Side-chain replacements in a minibinder against a FadR family regulator

The target was a FadR family transcriptional regulator from Eubacteriales.

Target sequence: MKIKRVNVTSQVVDYLKKNIESGNWTVGEKIPSENQMTEELGVSRSSIRTALQYLIGLGVLESVHGKGTYLINSRVENWDETENKITSEDCRDIEKVLEFRKILEPDACRLAVEKRTPEIITALETYLEQMQMFQGNREKFVNADLKFHEVICRSTGNTLLEKSLHKVFQETRQNHEQMNELFGYDSGIHYHAQILKAFKNGDADAAHDIMYEHLDAAMKKL

Starting minibinder sequence: GLDDEEKEANYRAARRIAEFILYDYPQEEFIDRAVEALLESYATGDYEGALEELARIVAEAEAQ

Predicted starting complex, target first:
């Protein structure tokens, strides 16, 4: 005998799904806050948070610290968690991750140099400073390293590049010990300083080539 | 000194930079501190000190 109860979390998921399917929320739009949903639905905040994390894990929503939760994908017919999404499993093979990055990031550098602004240069300088500051702290160093790469991808203005590489960087951040072994403190700082110099000089081809060498060197250590 | 138009232009430039750096952590507290660090560097010429402070501000925002 099987006793089934529809838990509150699944009811919140259905509520969210219905609002997305109906078009009440559109891609890019902020959805109601956790507090607003607690009041509107009369359910616990923890149940709402669990439902939101489930949809974030499916790539339907994105949580932005200090800003709220946004609808990023409204295609509810494919709610299978792996369909059409880069998954944690996809990122488990570090060789495939580095290959993917080698295909995309050198050209992201080229594009970003062509679009460089004082904002972009100062952000790259800030994260290079963080890398220097956090030598000896693998987690914080790898985070600063990956933020440097995220600035470059965001600076292209191509949201496909930004979103695709963001997921890969999220998964890479979790493997900070392996990533530090492949890239290293001194080598990482060296390559990022050269990339930054290429950005300051407006040398898109140099930025491309240095990024390629950076990633290729890590791949060869596998 | 700087006149009011120059101060406002410096503020807007510093704020654009701060907002870009703190894209993922847009709390006014951290943005205001980043703006202050940048404005101090415009007045003193100590850009390296500003970068160190910006790096600390971002690290603090990430720890929230």
């Amino acid at each position: 005998m099987k006793i089934k109860r529809v838990n509150v979390t699944s009811q919140v998921v259905d509520y969210l799904k219905k609002n997305i399917e109906s078009g009440n929320w559109t891609v890019g739009e902020k959805i109601p806050s956790e507090n607003q949903m607690t009041e509107e639905l009369g359910v616990s905040r923890s149940s709402i948070r669990t439902a939101l994390q489930y949809l974030i894990g499916l790539g339907v929503l994105e949580s932005v610290h200090g800003k709220g939760t946004y609808l990023i994908n409204s295609r509810v017919e494919n709610w299978d968690e792996t369909e059409n999404k880069i998954t944690s499993e996809d990122c488990r093979d570090i060789e495939k991750v580095l290959e993917f990055r080698k295909i995309l990031e050198p050209d992201a550098c080229r594009l970003a140099v062509e679009k460089r602004t004082p904002e972009i240069i100062t952000a790259l300088e800030t994260y290079l400073e963080q890398m220097q500051m956090f030598q000896g702290n693998r987690e914080k160093f790898v985070n600063a390293d990956l933020k440097f790469h995220e600035v470059i991808c965001r600076s292209t203005g191509n949201t496909l590049l930004e979103k695709s590489l963001h997921k890969v960087f999220q998964e890479t951040r979790q493997n900070h010990e392996q990533m530090n072994e492949l890239f290293g403190y001194d080598s990482g700082i060296h390559y990022h300083a050269q990339i930054l110099k290429a950005f300051k000089n407006g040398d898109a081809d140099a930025a491309h080539d240095i990024m390629y060498e950076h990633l290729d060197a890590a791949m060869k250590k596998l | 000194g700087l006149d009011d138009e120059e101060k406002e232009a410096n503020y807007r430039a510093a704020r654009r930079i701060a907002e870009f750096i703190l894209y993922d952590y847009p709390q006014e507290e951290f943005i205001d501190r980043a703006v202050e660090a940048l404005l101090e560097s415009y007045a003193t010429g100590d850009y390296e000190g500003a970068l160190e402070e910006l790096a600390r501000i971002v690290a603090e925002a990430e720890a929230q």

All structures and binding outcomes described here were predicted by computation, and none was measured experimentally.

1. The first candidate carried L51A, in the binder's third helix, and its predicted affinity fell sharply from that of the starting design. L51 had rested against target E125, whereas the alanine variant could not be placed reliably on the target. Cutting leucine back to a methyl group probably removed packing that helped seat the helix. The starting design remained the current lead.

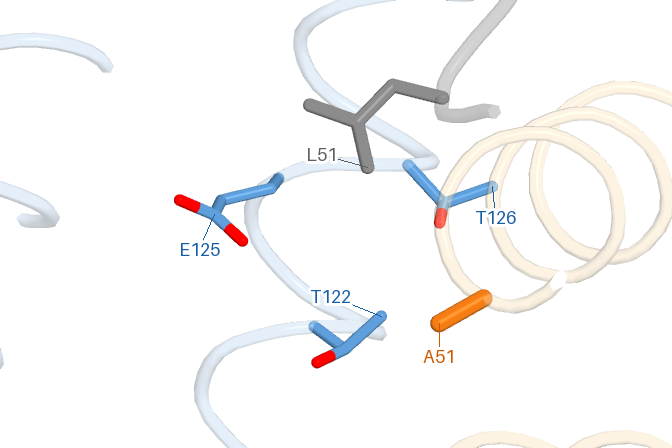
Binder replacement L51A, with the old side chain in gray, the new one in orange and target residues T122, E125 and T126 in blue. The close-ups each come from a single predicted structure, whose polar contacts are dashed; the text goes by what most predictions agree on, which may be fewer bonds.

2. R16Y/L51K altered the binder's first and third helices together, and predicted affinity fell far below that of the current lead. R16 had packed against target E119 and formed a salt bridge with it, a pairing that neutral tyrosine cannot make. Lysine at position 51 might in principle have paired with target E125, but no dependable binding arrangement emerged. Either the lost charge pair or the lost leucine could have been responsible.

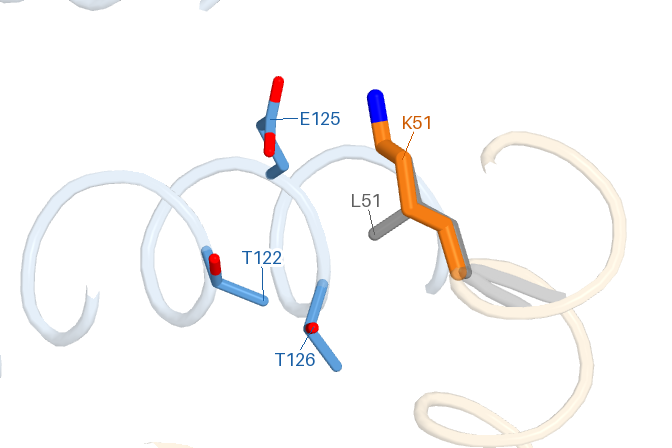
L51K on the binder, shown with target T122, E125 and T126.

3. With D24H/P26W, both in the loop after the binder's first helix, predicted affinity fell steeply. D24 had formed a salt bridge with target K147, although it also lay near the like-charged target E150, and P26 had made no consistent contact. The variant's own contacts could not be assigned. A mostly neutral histidine would be a poor partner for lysine, and removing proline may also have loosened the loop.

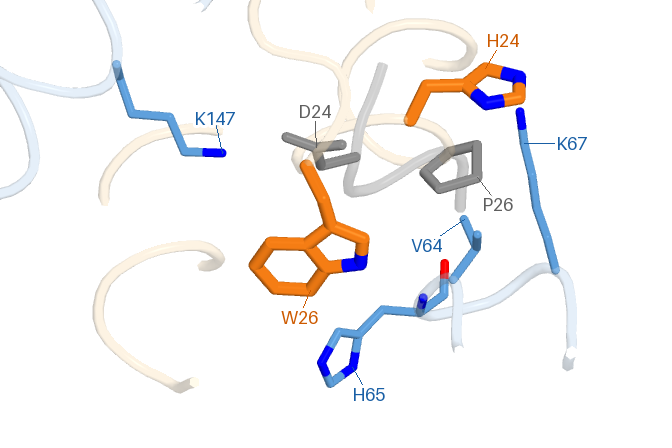
The binder's D24H/P26W replacements alongside target V64, H65, K67 and K147.

4. The pair I21S/V58H brought a large fall in predicted affinity. In the current lead, I21 of the first helix lay against target T122 and A123, and V58 of the third helix against target Y127. Both replacements exchanged a branched hydrophobic side chain for a more polar one, and the resulting complex was too uncertain to interpret. Weaker nonpolar packing was a likely cause, though neither site could be singled out.

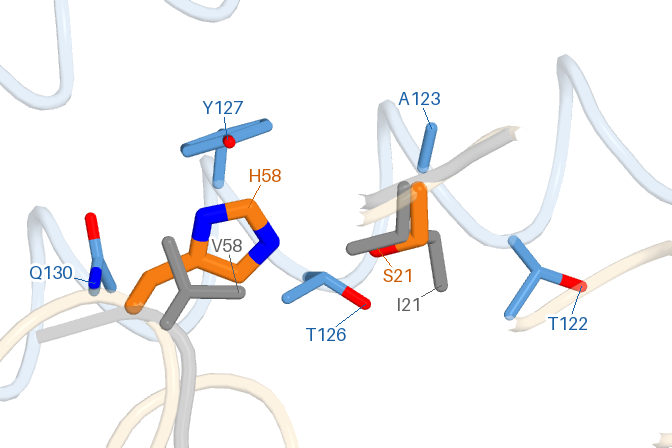
I21S/V58H on the binder, with target T122, A123, T126, Y127 and Q130.

5. L51Y/E52D changed adjacent residues of the binder's third helix, and predicted affinity fell markedly. L51 had contacted target E125, while E52 had leaned on target E129 despite their shared negative charge. The candidate had no well-defined position on the target. Aspartate kept the unfavorable charge while shortening the side chain, and the rigid tyrosine ring may have fitted poorly where leucine had been.

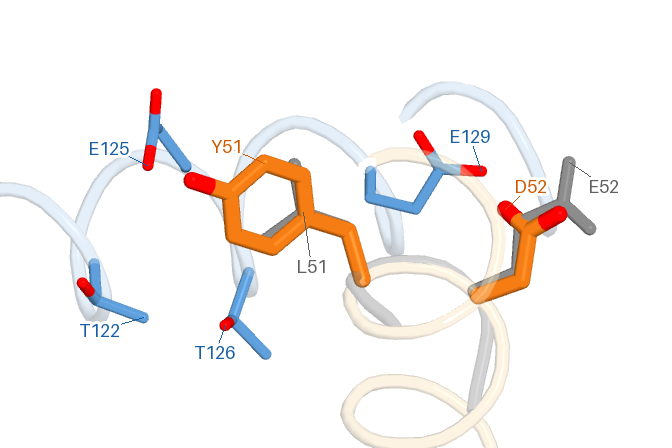
Target T122, E125, T126 and E129 around the binder's L51Y/E52D replacements.

6. The single replacement L54R, also in the third helix, made predicted affinity fall by a wide margin. Binder L54 had only grazed target T122 and T126, so the loss of direct contact explained little, and no trustworthy complex was obtained with arginine. A long, charged side chain may have crowded the interface or disturbed the packing of the binder's own helices.

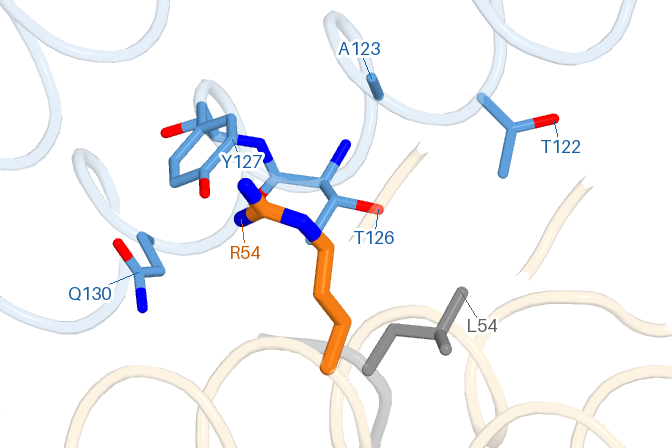
Binder L54R in relation to target T122, A123, T126, Y127 and Q130.

7. When Y23K/E52R was introduced, predicted affinity fell sharply. The binder's loop residue Y23 had lain against target R154, so lysine both removed an aromatic surface and would have brought a positive charge near another. Arginine at binder position 52 seemed chemically better suited to target E129 than the original glutamate. Y23K was thus the more plausible cause, but the variant's placement was uncertain and the two effects were not separated.

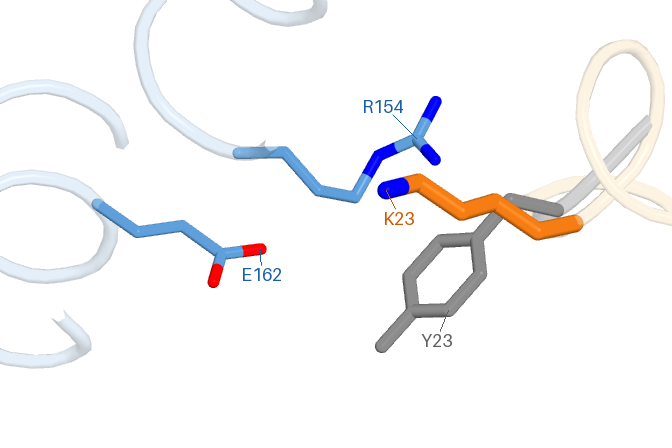
Y23K in the binder loop, drawn with target R154 and E162.

8. For A55I, in the binder's third helix, the fall in predicted affinity was large. A55 had sat against target E129 and Q130, with a backbone hydrogen bond to Q130, and no contacts could be established for the isoleucine. Where a helix approaches its partner so closely, there may be little room for more than a methyl group.

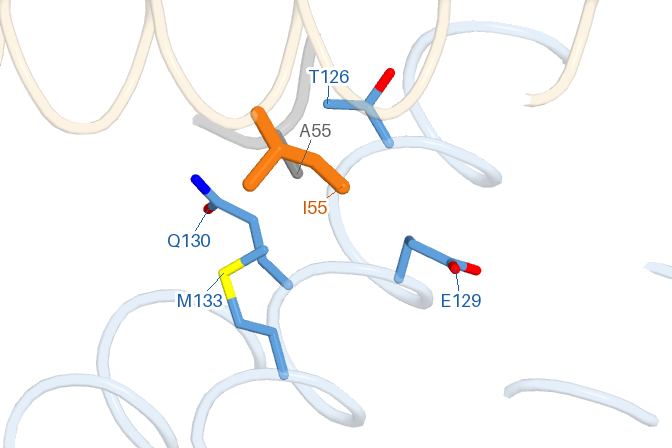
The binder's A55I replacement among target T126, E129, Q130 and M133.

9. D24Q changed the binder's loop aspartate alone, and predicted affinity fell steeply. Glutamine would have eased any repulsion from target E150, but it could not preserve the salt bridge to target K147, and the candidate found no convincing fit. This suggested that the attraction to K147 outweighed the nearby like charge, and that losing D24 might have sufficed to explain candidate 3.

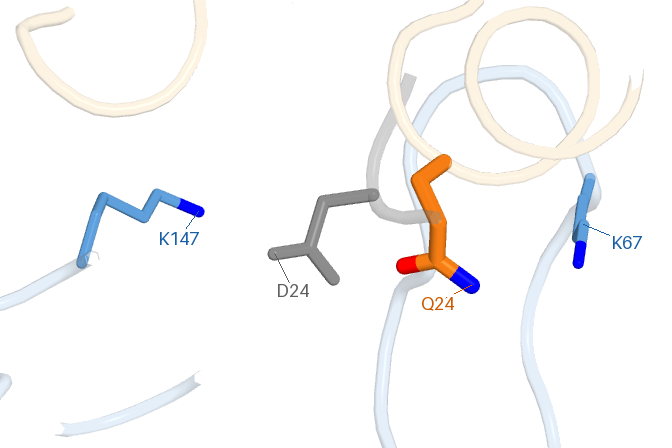
D24Q on the binder, with target lysines K67 and K147.

10. E52R/A59E placed two replacements in the binder's third helix, and predicted affinity rose. R52 packed against target E129 as the glutamate had, but without the clash of negative charges. E59 kept the alanine's contact with target F134 and added a salt bridge to target K140. Elsewhere, binder F20 gained a contact with target V151, and binder A55 with target M133. Better charge matching at either site could have explained the rise. The result also strengthened the suspicion against Y23K in candidate 7, since R52 was tolerated here. This candidate became the current lead, and both replacements were carried forward.

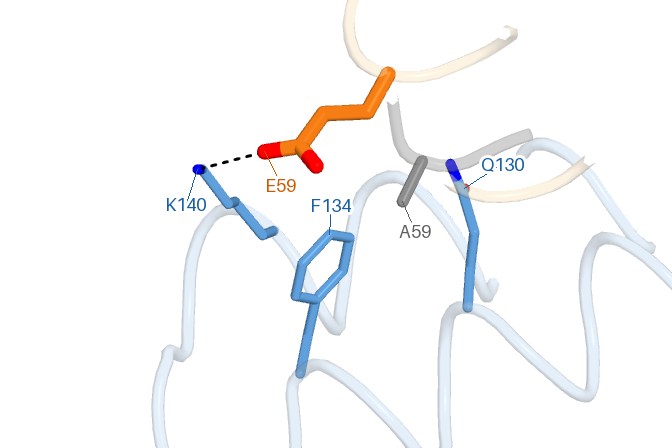
Binder A59E, shown with target Q130, F134 and K140.

11. Adding L51R/E62D to the third helix of the new lead caused predicted affinity to fall sharply. Binder R51 touched target E125 and E129 and formed a salt bridge with the latter, while D62 retained the hydrogen bond that E62 had made to target N143. Binder I21 even gained a backbone hydrogen bond to target Y127. However, binder Y47 lost its hydrogen bonds to target T122 and E125, along with its packing against E125. The arginine, one helical turn away, may have displaced this tyrosine at a cost that the new salt bridge could not repay, although the shorter acid at position 62 could also have contributed.

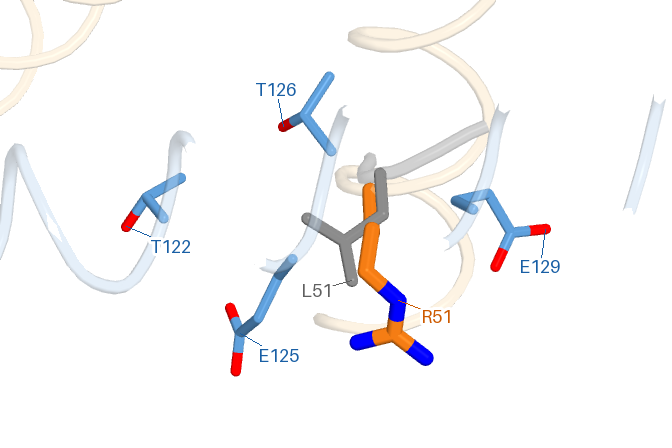
L51R on the binder beside target T122, E125, T126 and E129.

12. E62R reversed a charge near the end of the binder's third helix, and predicted affinity fell far below that of the current lead. E62 had been hydrogen-bonded to target N143, whereas the arginine variant gave no interpretable interface. Arginine cannot accept hydrogen bonds as a carboxylate does, and it was probably repelled by the nearby target K147.

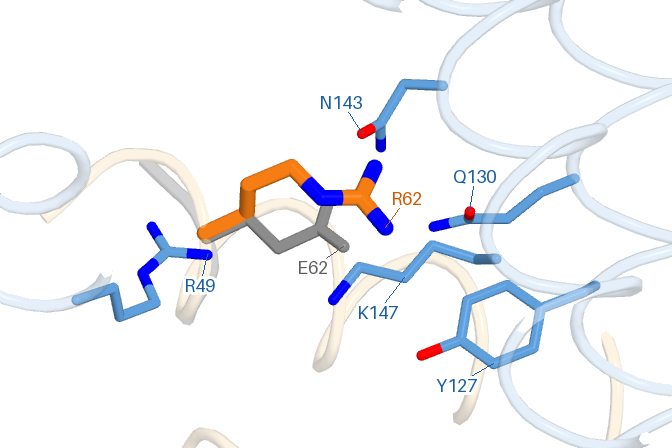
The binder's E62R replacement with target R49, Y127, Q130, N143 and K147.

13. The third-helix combination E48N/A55E produced a large fall in predicted affinity. Binder E48 had been close to the like-charged target E129, and binder A55 had nestled against target E129, Q130 and M133. How the variant would sit remained unresolved. Because asparagine should have relieved the repulsion at position 48, suspicion rested on A55E, which added bulk, as A55I had, and also put a negative charge near E129.

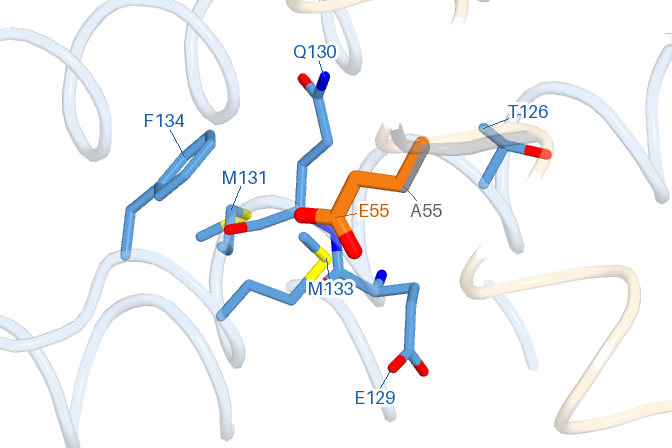
Binder A55E and target residues T126, E129, Q130, M131, M133 and F134.

14. With I17T/Y25E, in the binder's first helix and the following loop, predicted affinity fell heavily. I17 had packed against target E119 and T122, while Y25 had only brushed target K147. A glutamate might have paired with that lysine, but the modelled complex was too unreliable to show it. The smaller, polar threonine may have weakened helix packing, though a structural role for Y25 could not be excluded.

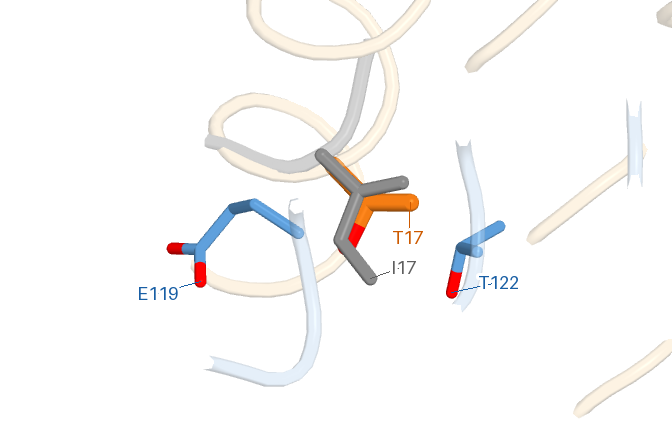
I17T on the binder, next to target E119 and T122.

15. E48K reversed a charge early in the binder's third helix, and predicted affinity rose above that of the current lead. Where E48 had put a negative charge near target E129, K48 packed against that residue and formed a salt bridge with it. Binder L51 also gained contact with E129, and binder L54 settled against target T126. Turning repulsion into attraction probably let this stretch of helix sit more snugly, and the replacement was kept.

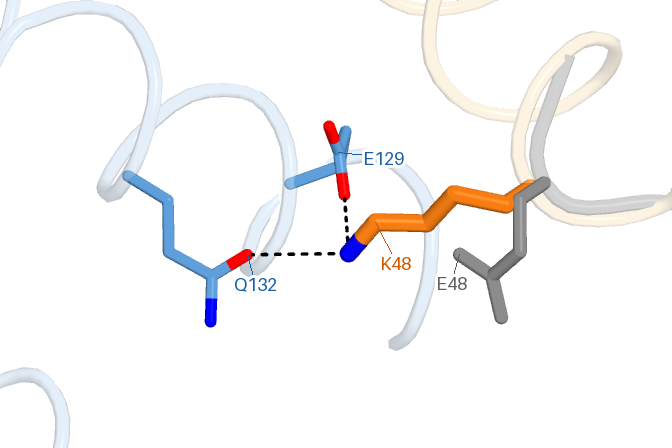
The binder's E48K replacement with target E129 and Q132.

The best design overall was candidate 15, which carried E48K/E52R/A59E and had a far higher predicted affinity than the starting design, with a confidently modelled interface.

Final sequence: GLDDEEKEANYRAARRIAEFILYDYPQEEFIDRAVEALLESYATGDYKGALRELARIVEEAEAQ

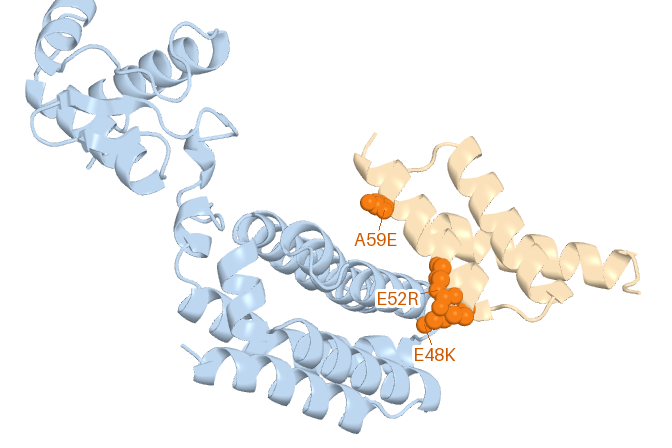
The whole final complex, with the target in pale blue, the binder in pale orange and the side chains that differ from the start as orange spheres.

Taken together, the predictions favored a binder whose charges complemented two regions of the target. Acidic target E129 was best met by positive side chains at binder positions 48 and 52, both of which formed salt bridges with it in the final design. The target's basic region called for acids, with binder E59 facing K140, and binder D24 and E62 facing K147. E62 also held its hydrogen bond to target N143, and binder R16 paired with target E119.

Around these charge pairs, the favored design kept hydrophobic side chains at binder I17, F20, I21, L51, L54 and V58, a small residue at position 55, Y23 against target R154, and Y47 hydrogen-bonded to target T122 and E125. Among these, only L51, L54 and A55 were probed by single replacements, so the case for the others rested on contacts or paired changes. The predictions argued against shrinking L51, putting arginine at 54, enlarging A55, neutralizing D24 or reversing the charge of E62, and they suggested that a new salt bridge was worth having only when the surrounding contacts survived.